# Designing a minibinder for a Pseudomonas DNA circulation protein

The target is a DNA circulation protein from the Pseudomonas syringae group, or possibly one domain of it.

Target sequence: MDVPVADDVIELRDTLSSAIWEASLKADPDHYLALNTLRQALIRHLNAVAASGVRLVDMKVSEPLPALVLAYRRFGDASRSLEIVQRNRLAHPGFVPPGTLKIAQE

Starting binder: MSEKEKVDKLIEEAKKEGTRKAFKRLLKELSSDDSSIKLRAGIGLAEIVFSLFPSKGFKDVLKKLE

Here is the predicted structure of the unmutated complex.
């Protein structure tokens, strides 16, 4: 199931809200109203999308480990290792170096 | 070619998958000196958002602004 990353949706929301707000300040009154109606609808929609999205958290890897082990330890499900590899663009899935990974909260 | 036609073309390009350039160009058109072009660019951006994340309520708002 393709579920959007909540943080990416929030970033999109903020980018569009800010850009449309700035544009509205230099618009004539009728267009100011329309732009801000649009802006509010976008905010409401993207808030709803973000609420159903996946949240990412930082996971600190303190020793080299395979992604399969990290997935099993974190999620109880080694099959999610591919998710970890792809999200973090890991070059060596069998040997994940110490560092910080972005990983689904659940 | 009018600025309205340019924005309409960008909307059509955005319906094609992977058109991040159309999104970026529509963001740039929000800075237009022409308020109607600003609005059409905003609507175009919202249509891209609808294409990515469909919603009945959101579509109704877009139709009212056209």
């Amino acid at each position: 199931m393709d579920v959007p990353v909540a943080d990416d949706v929030i970033e999109l929301r903020d980018t569009l809200s800010s850009a449309i707000w700035e544009a509205s300040l230099k618009a004539d009154p009728d267009h100011y109203l329309a732009l801000n109606t649009l802006r509010q609808a976008l905010i409401r929609h993207l808030n709803a999308v973000a609420a159903s999205g996946v949240r990412l958290v930082d996971m600190k890897v303190s020793e080299p480990l395979p992604a399969l082990v990290l997935a099993y330890r974190r999620f109880g499900d080694a099959s999610r290792s591919l998710e970890i590899v792809q999200r973090n663009r890991l070059a060596h899935p069998g040997f994940v170096p110490p560092g910080t990974l972005k990983i689904a909260q659940e | 070619m009018s600025e309205k036609e340019k924005v309409d073309k960008l909307i059509e390009e955005a319906k094609k998958e992977g058109t991040r350039k159309a999104f970026k160009r529509l963001l740039k058109e929000l800075s237009s000196d022409d308020s109607s072009i600003k609005l059409r660019a905003g609507i175009g951006l919202a249509e891209i958002v609808f294409s990515l994340f469909p919603s009945k309520g959101f579509k109704d708002v877009l139709k009212k602004l056209e």

All structures and binding effects here are computed, not measured, and may be mistaken.

## Helix contacts across the target's surface

Binder F23 rests on target L12 and L16, and binder L30 on target A19, I20 and A23. Is F23V/L30D expected to raise affinity over the baseline, the best design so far?

No, a large decrease is expected, and no reliable pose emerges. Shrinking one hydrophobic side chain and charging another probably spoils the fit to this nonpolar patch, though either could be responsible.

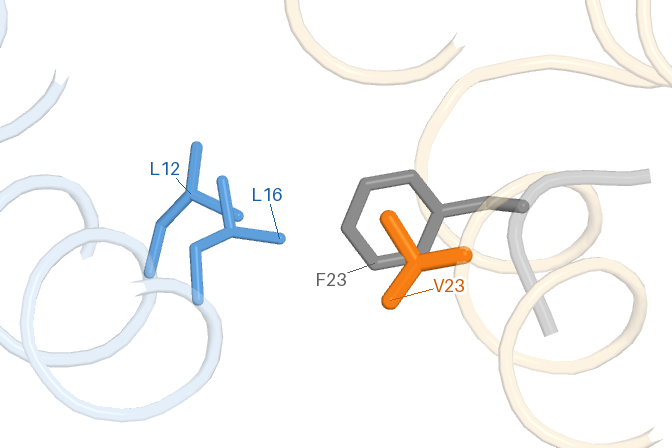
F23V beside target L12 and L16, with the old side chain gray, the new one orange and target residues blue. Throughout, dashed lines are the polar contacts of just the one model drawn; some don't hold up in repeat predictions, and the text doesn't count them.

Binder S35 touches target A27 and H31 and hydrogen-bonds to the backbone of target D28, while binder G42 grazes target L38. Should S35N/G42L bind worse than the baseline?

Yes, far worse by prediction, with no dependable placement on the target. Both mutations add bulk, so crowding at either site is plausible.

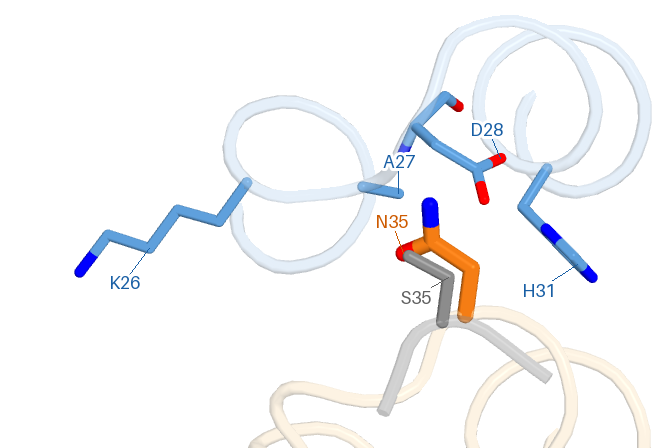
S35N beside target K26, A27, D28 and H31.

Take binder G42 alone, with its light touch on target L38. Is the predicted effect of G42A positive, negative or null?

Essentially null, so the baseline stays. A42 meets target I20, and binder T19, R20 and A46 gain contacts, but binder L30 leaves target I20 and binder F53 leaves target P4. The gains and losses may cancel.

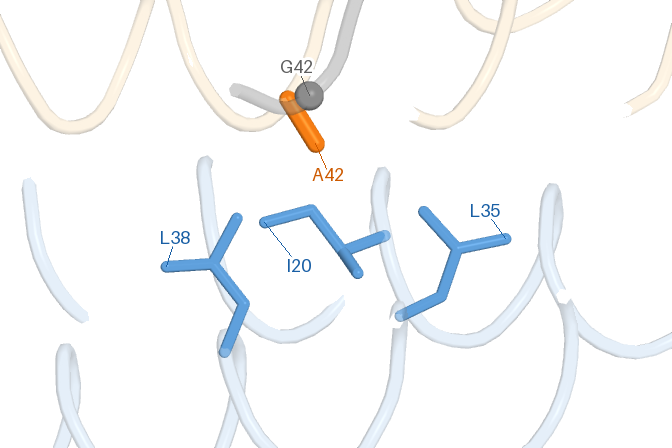
G42A among target I20, L35 and L38.

Binder S35 bonds to the target's D28 backbone, and binder F58 lies against target A41, L42 and H45. Is S35Y/F58T expected to increase affinity?

No, a steep drop is expected, and the model finds no convincing pose. Tyrosine may be too big for its site, or threonine too small to replace a ring.

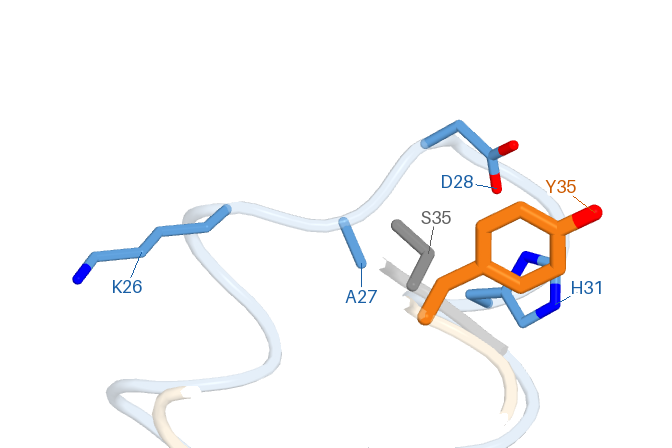
S35Y near target K26, A27, D28 and H31.

Binder A46 sits against target L42. Should A46M bind more weakly than the baseline?

Yes, weaker binding is predicted. M46 reaches target L38 as well as L42, and binder F50 meets target H45, but binder F58 loses target A41, L42 and H45. The long methionine seems to displace a more valuable ring.

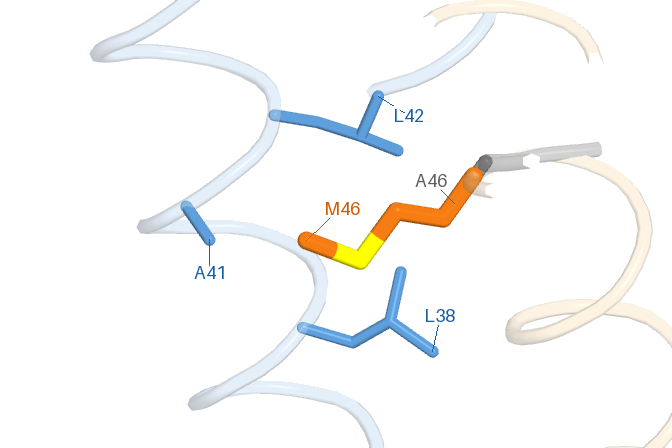
A46M with target L38, A41 and L42.

Binder L62, in the third helix, just brushes target L38. Which way does L62V move predicted affinity, if at all?

Down. V62 makes no lasting target contact, and binder F53 and S55 settle against target H45 as binder F58 leaves it. Leucine's extra length may help hold this helix in position.

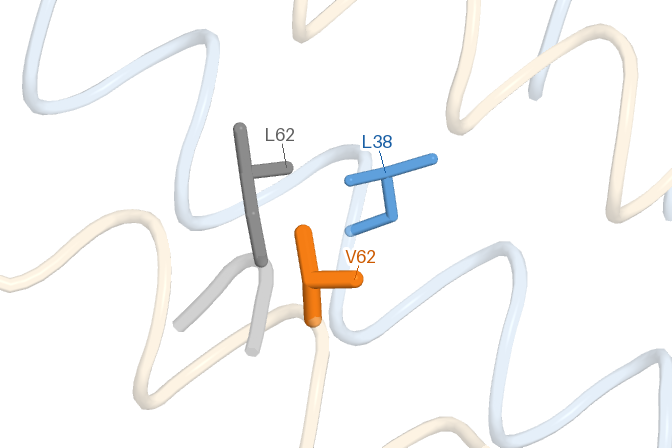
L62V near target L38.

Binder L27 skims target T15, L16 and A19, and binder S35 contacts target A27, D28 and H31. Is an affinity gain expected from L27T/S35Y?

No, a large loss is expected, with no trustworthy pose. Every variant enlarging S35 has fared this way, suggesting a tight site, but each carries another mutation. Here threonine could also weaken the binder's first helix.

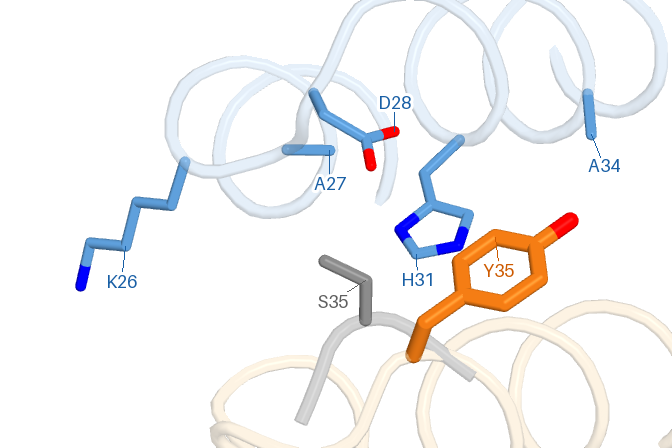
S35Y with target K26, A27, D28, H31 and A34.

## The binder's loop and central helix

Binder P54, in the loop, lightly touches target H45. Should P54H bind worse than the baseline?

Yes, much worse in the model. H54 has no consistent target contact, but so small a change in contacts hardly explains the result. Proline's rigidity may be shaping the loop.

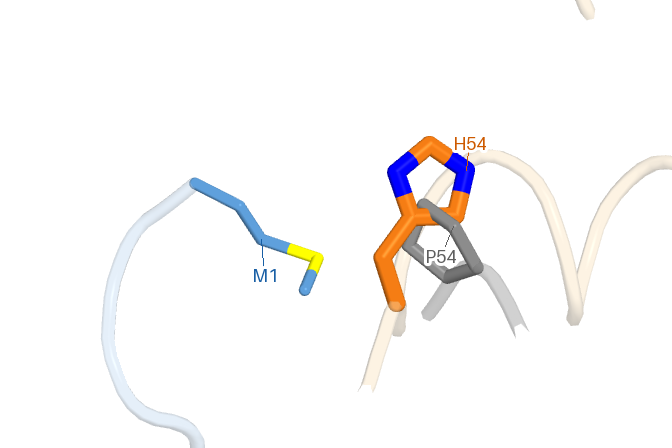
P54H with target M1.

Binder S36 grazes target H31, and binder K38 lies along target A23, K26 and L35. Is the computed effect of S36R/K38H positive, negative or null?

Negative. R36 finds no stable partner, H38 keeps target A23 and K26 but loses L35, and binder S35 loses its hydrogen bond to target D28. That lost bond may matter, although the two mutations cannot be separated.

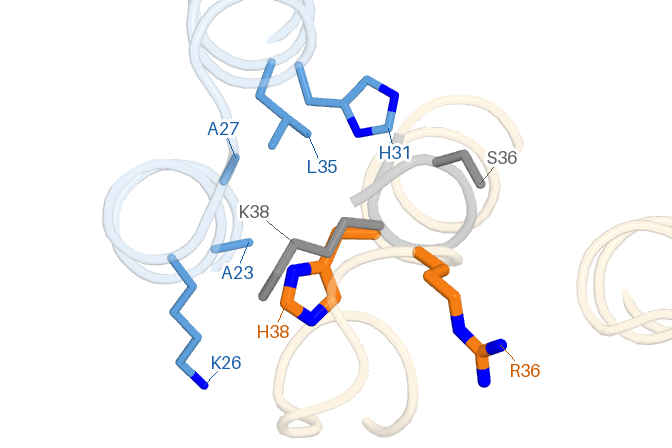
S36R/K38H near target A23, K26, A27, H31 and L35.

Binder V49 nestles against target L42 and L46. Is V49S expected to strengthen binding?

No, it is expected to weaken it greatly. S49 only skims target L12, L16, L42 and H45. Binder A46 loses target L42 and binder F53 loses target L46, although binder S55 gains a hydrogen bond to target H45. A small polar group probably leaves this hydrophobic pocket underfilled.

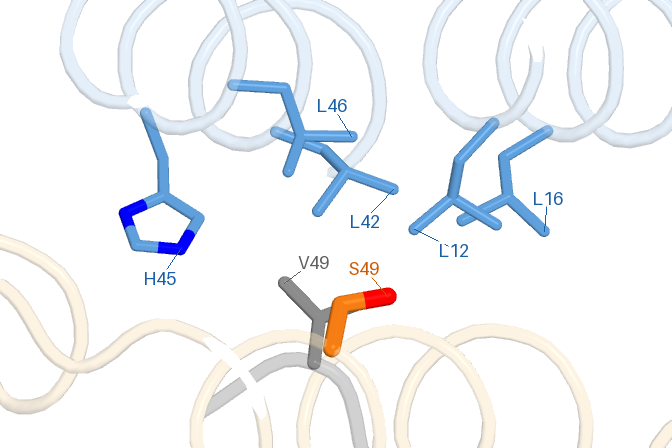
V49S among target L12, L16, L42, H45 and L46.

Binder L45 leans on target L16. Should L45K fall below the baseline in affinity?

Yes, far below by prediction, and no credible pose is found. Burying a charge against leucine, with nothing to replace the lost water, is the likely cost.

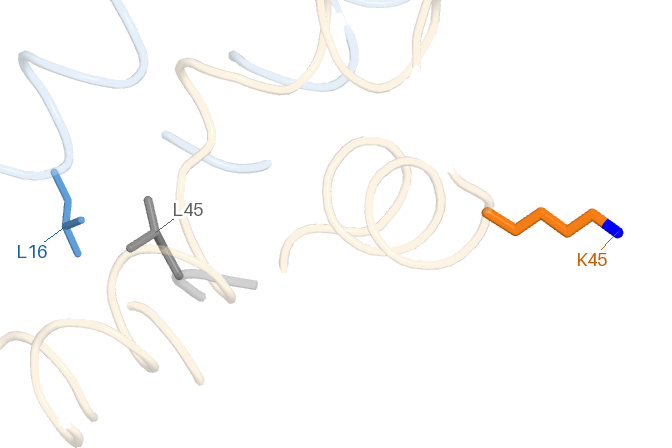
L45K beside target L16.

## Around the target's H45

Binder S55 just reaches target H45, and binder F58 covers target A41, L42 and H45. Does S55N/F58Y raise, lower or preserve predicted affinity?

It lowers it. N55 rests on target H45 and hydrogen-bonds to it, while Y58 keeps target A41 and L42 but loses H45. The added hydroxyl may shift the ring, though this round alone cannot assign the loss.

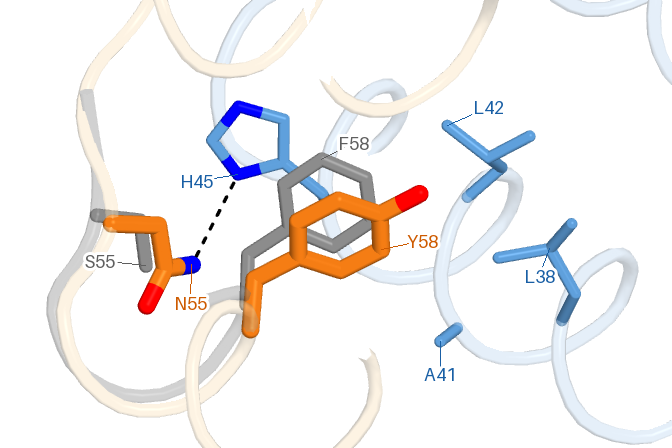
S55N/F58Y with target L38, A41, L42 and H45.

Binder L27 brushes target T15, L16 and A19. Binder F53 contacts target P4, L46 and V49, and its backbone hydrogen-bonds to target H45. Is L27P/F53M expected to improve affinity?

No, a sharp decline is expected, without a reliable pose. Proline may disrupt the first helix, and flexible methionine may substitute poorly for a flat ring.

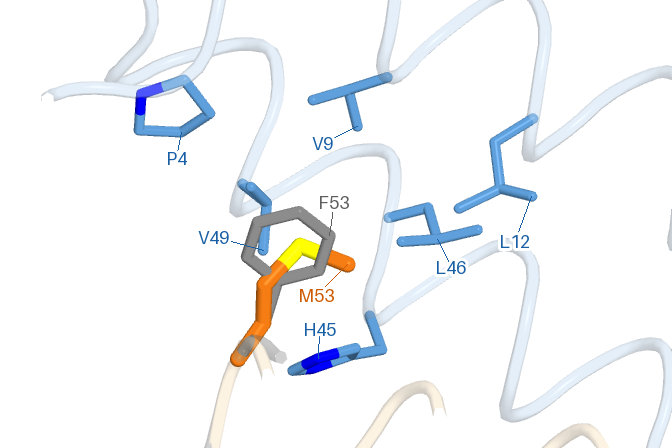
F53M among target P4, V9, L12, H45, L46 and V49.

Return to binder S55 and its faint contact with target H45. Should S55N alone bind worse than the baseline?

No, it is predicted to bind better, and it becomes the new baseline. N55 sits more fully against target H45, this time without a hydrogen bond, so the benefit probably comes from the longer side chain's fit. This also points to F58Y as the liability in the earlier pair.

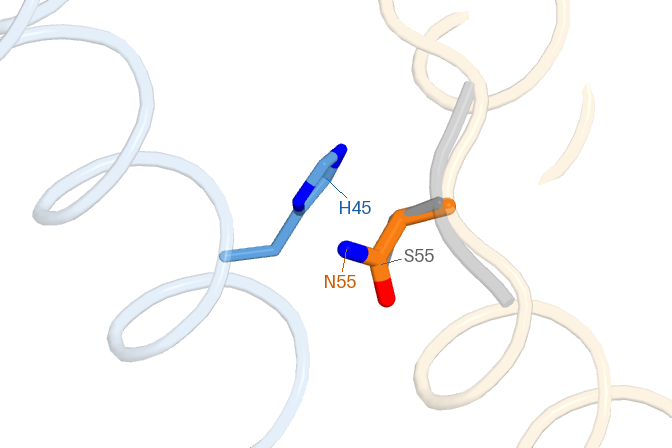
S55N beside target H45.

## Around the target's L35 and L38

In the baseline carrying N55, binder G42 still grazes target L38. Is the modelled effect of G42A now positive, negative or null?

Negative. A42 again meets target I20, and binder A46 gains target L38, so the contacts do not explain the drop. Alanine brings no predicted benefit in either background, perhaps because there is little room to spare.

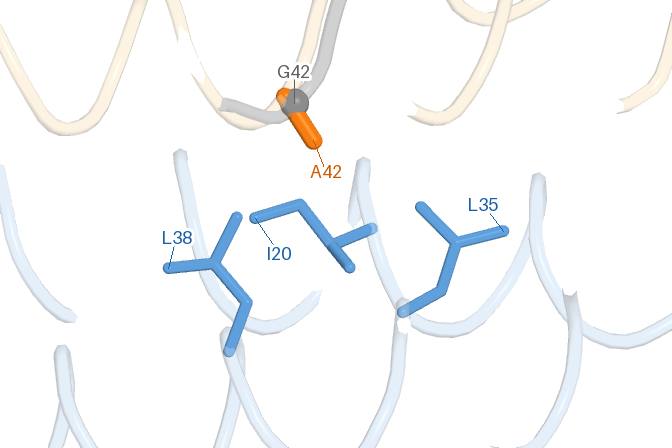
G42A with target I20, L35 and L38.

Binder L39 lies against target H31, A34 and L35, while binder E66 has no persistent target contact. Is L39F/E66Q expected to increase affinity?

Yes, an increase is expected, and both mutations are carried forward. F39 keeps the same partners, Q66 remains uninvolved, binder I43 gains target L38, and binder K38 loses target L35. The broader ring may cover this patch better, but removing a negative charge could also contribute.

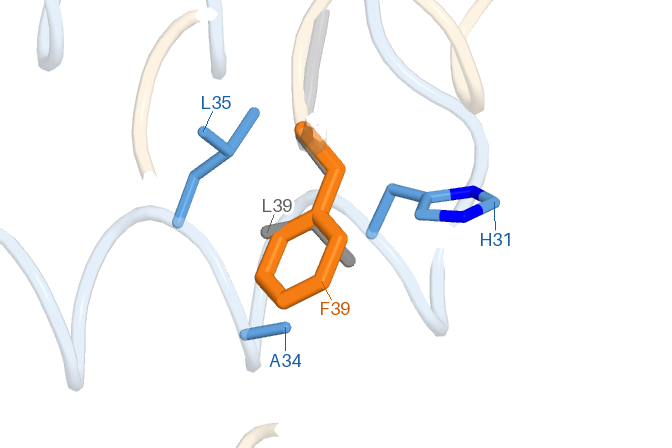
L39F beside target H31, A34 and L35.

## What this target wants from a binder

The best design overall carries L39F/S55N/E66Q. It is predicted to bind far better than the starting binder, with a confidently modelled interface.

Final binder: MSEKEKVDKLIEEAKKEGTRKAFKRLLKELSSDDSSIKFRAGIGLAEIVFSLFPNKGFKDVLKKLQ

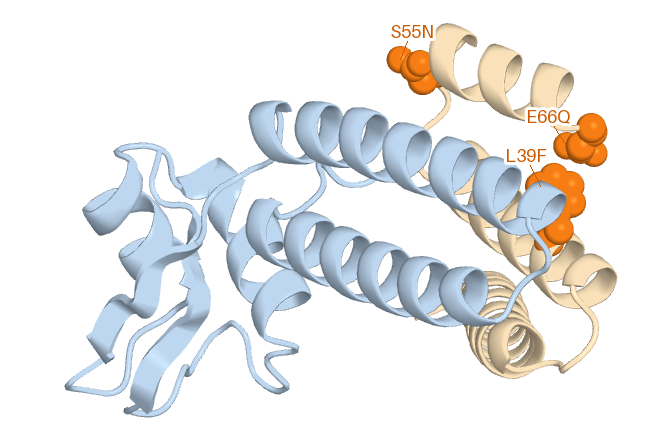
The final complex, with the target pale blue, the binder pale orange and the side chains changed from the start as orange spheres.

The predictions favor hydrophobic cover for the target's leucine-rich surface. The clearest cases are binder L45 on target L16 and binder V49 on target L42 and L46, where a charged or polar replacement brings a large predicted loss. Binder F23, L27, L30 and F53 also look worth keeping, though they were changed only in pairs. Binder V61 and L65 extend the cover but are untested.

Around target H45, the predictions favor phenylalanine at binder position 58 and asparagine at 55, supported by P54 and L62. Every variant that takes position 58 off target H45 is predicted to bind worse.

Near target D28 and H31, they favor the small, hydrogen-bonding binder S35, with S36 and K38 retained and F39 introduced together with Q66. Binder positions 42 and 46 do best as glycine and alanine.

Overall, the predictions argue against burying polar groups among the leucines, replacing the loop proline, and adding bulk that gains one contact while displacing established ones.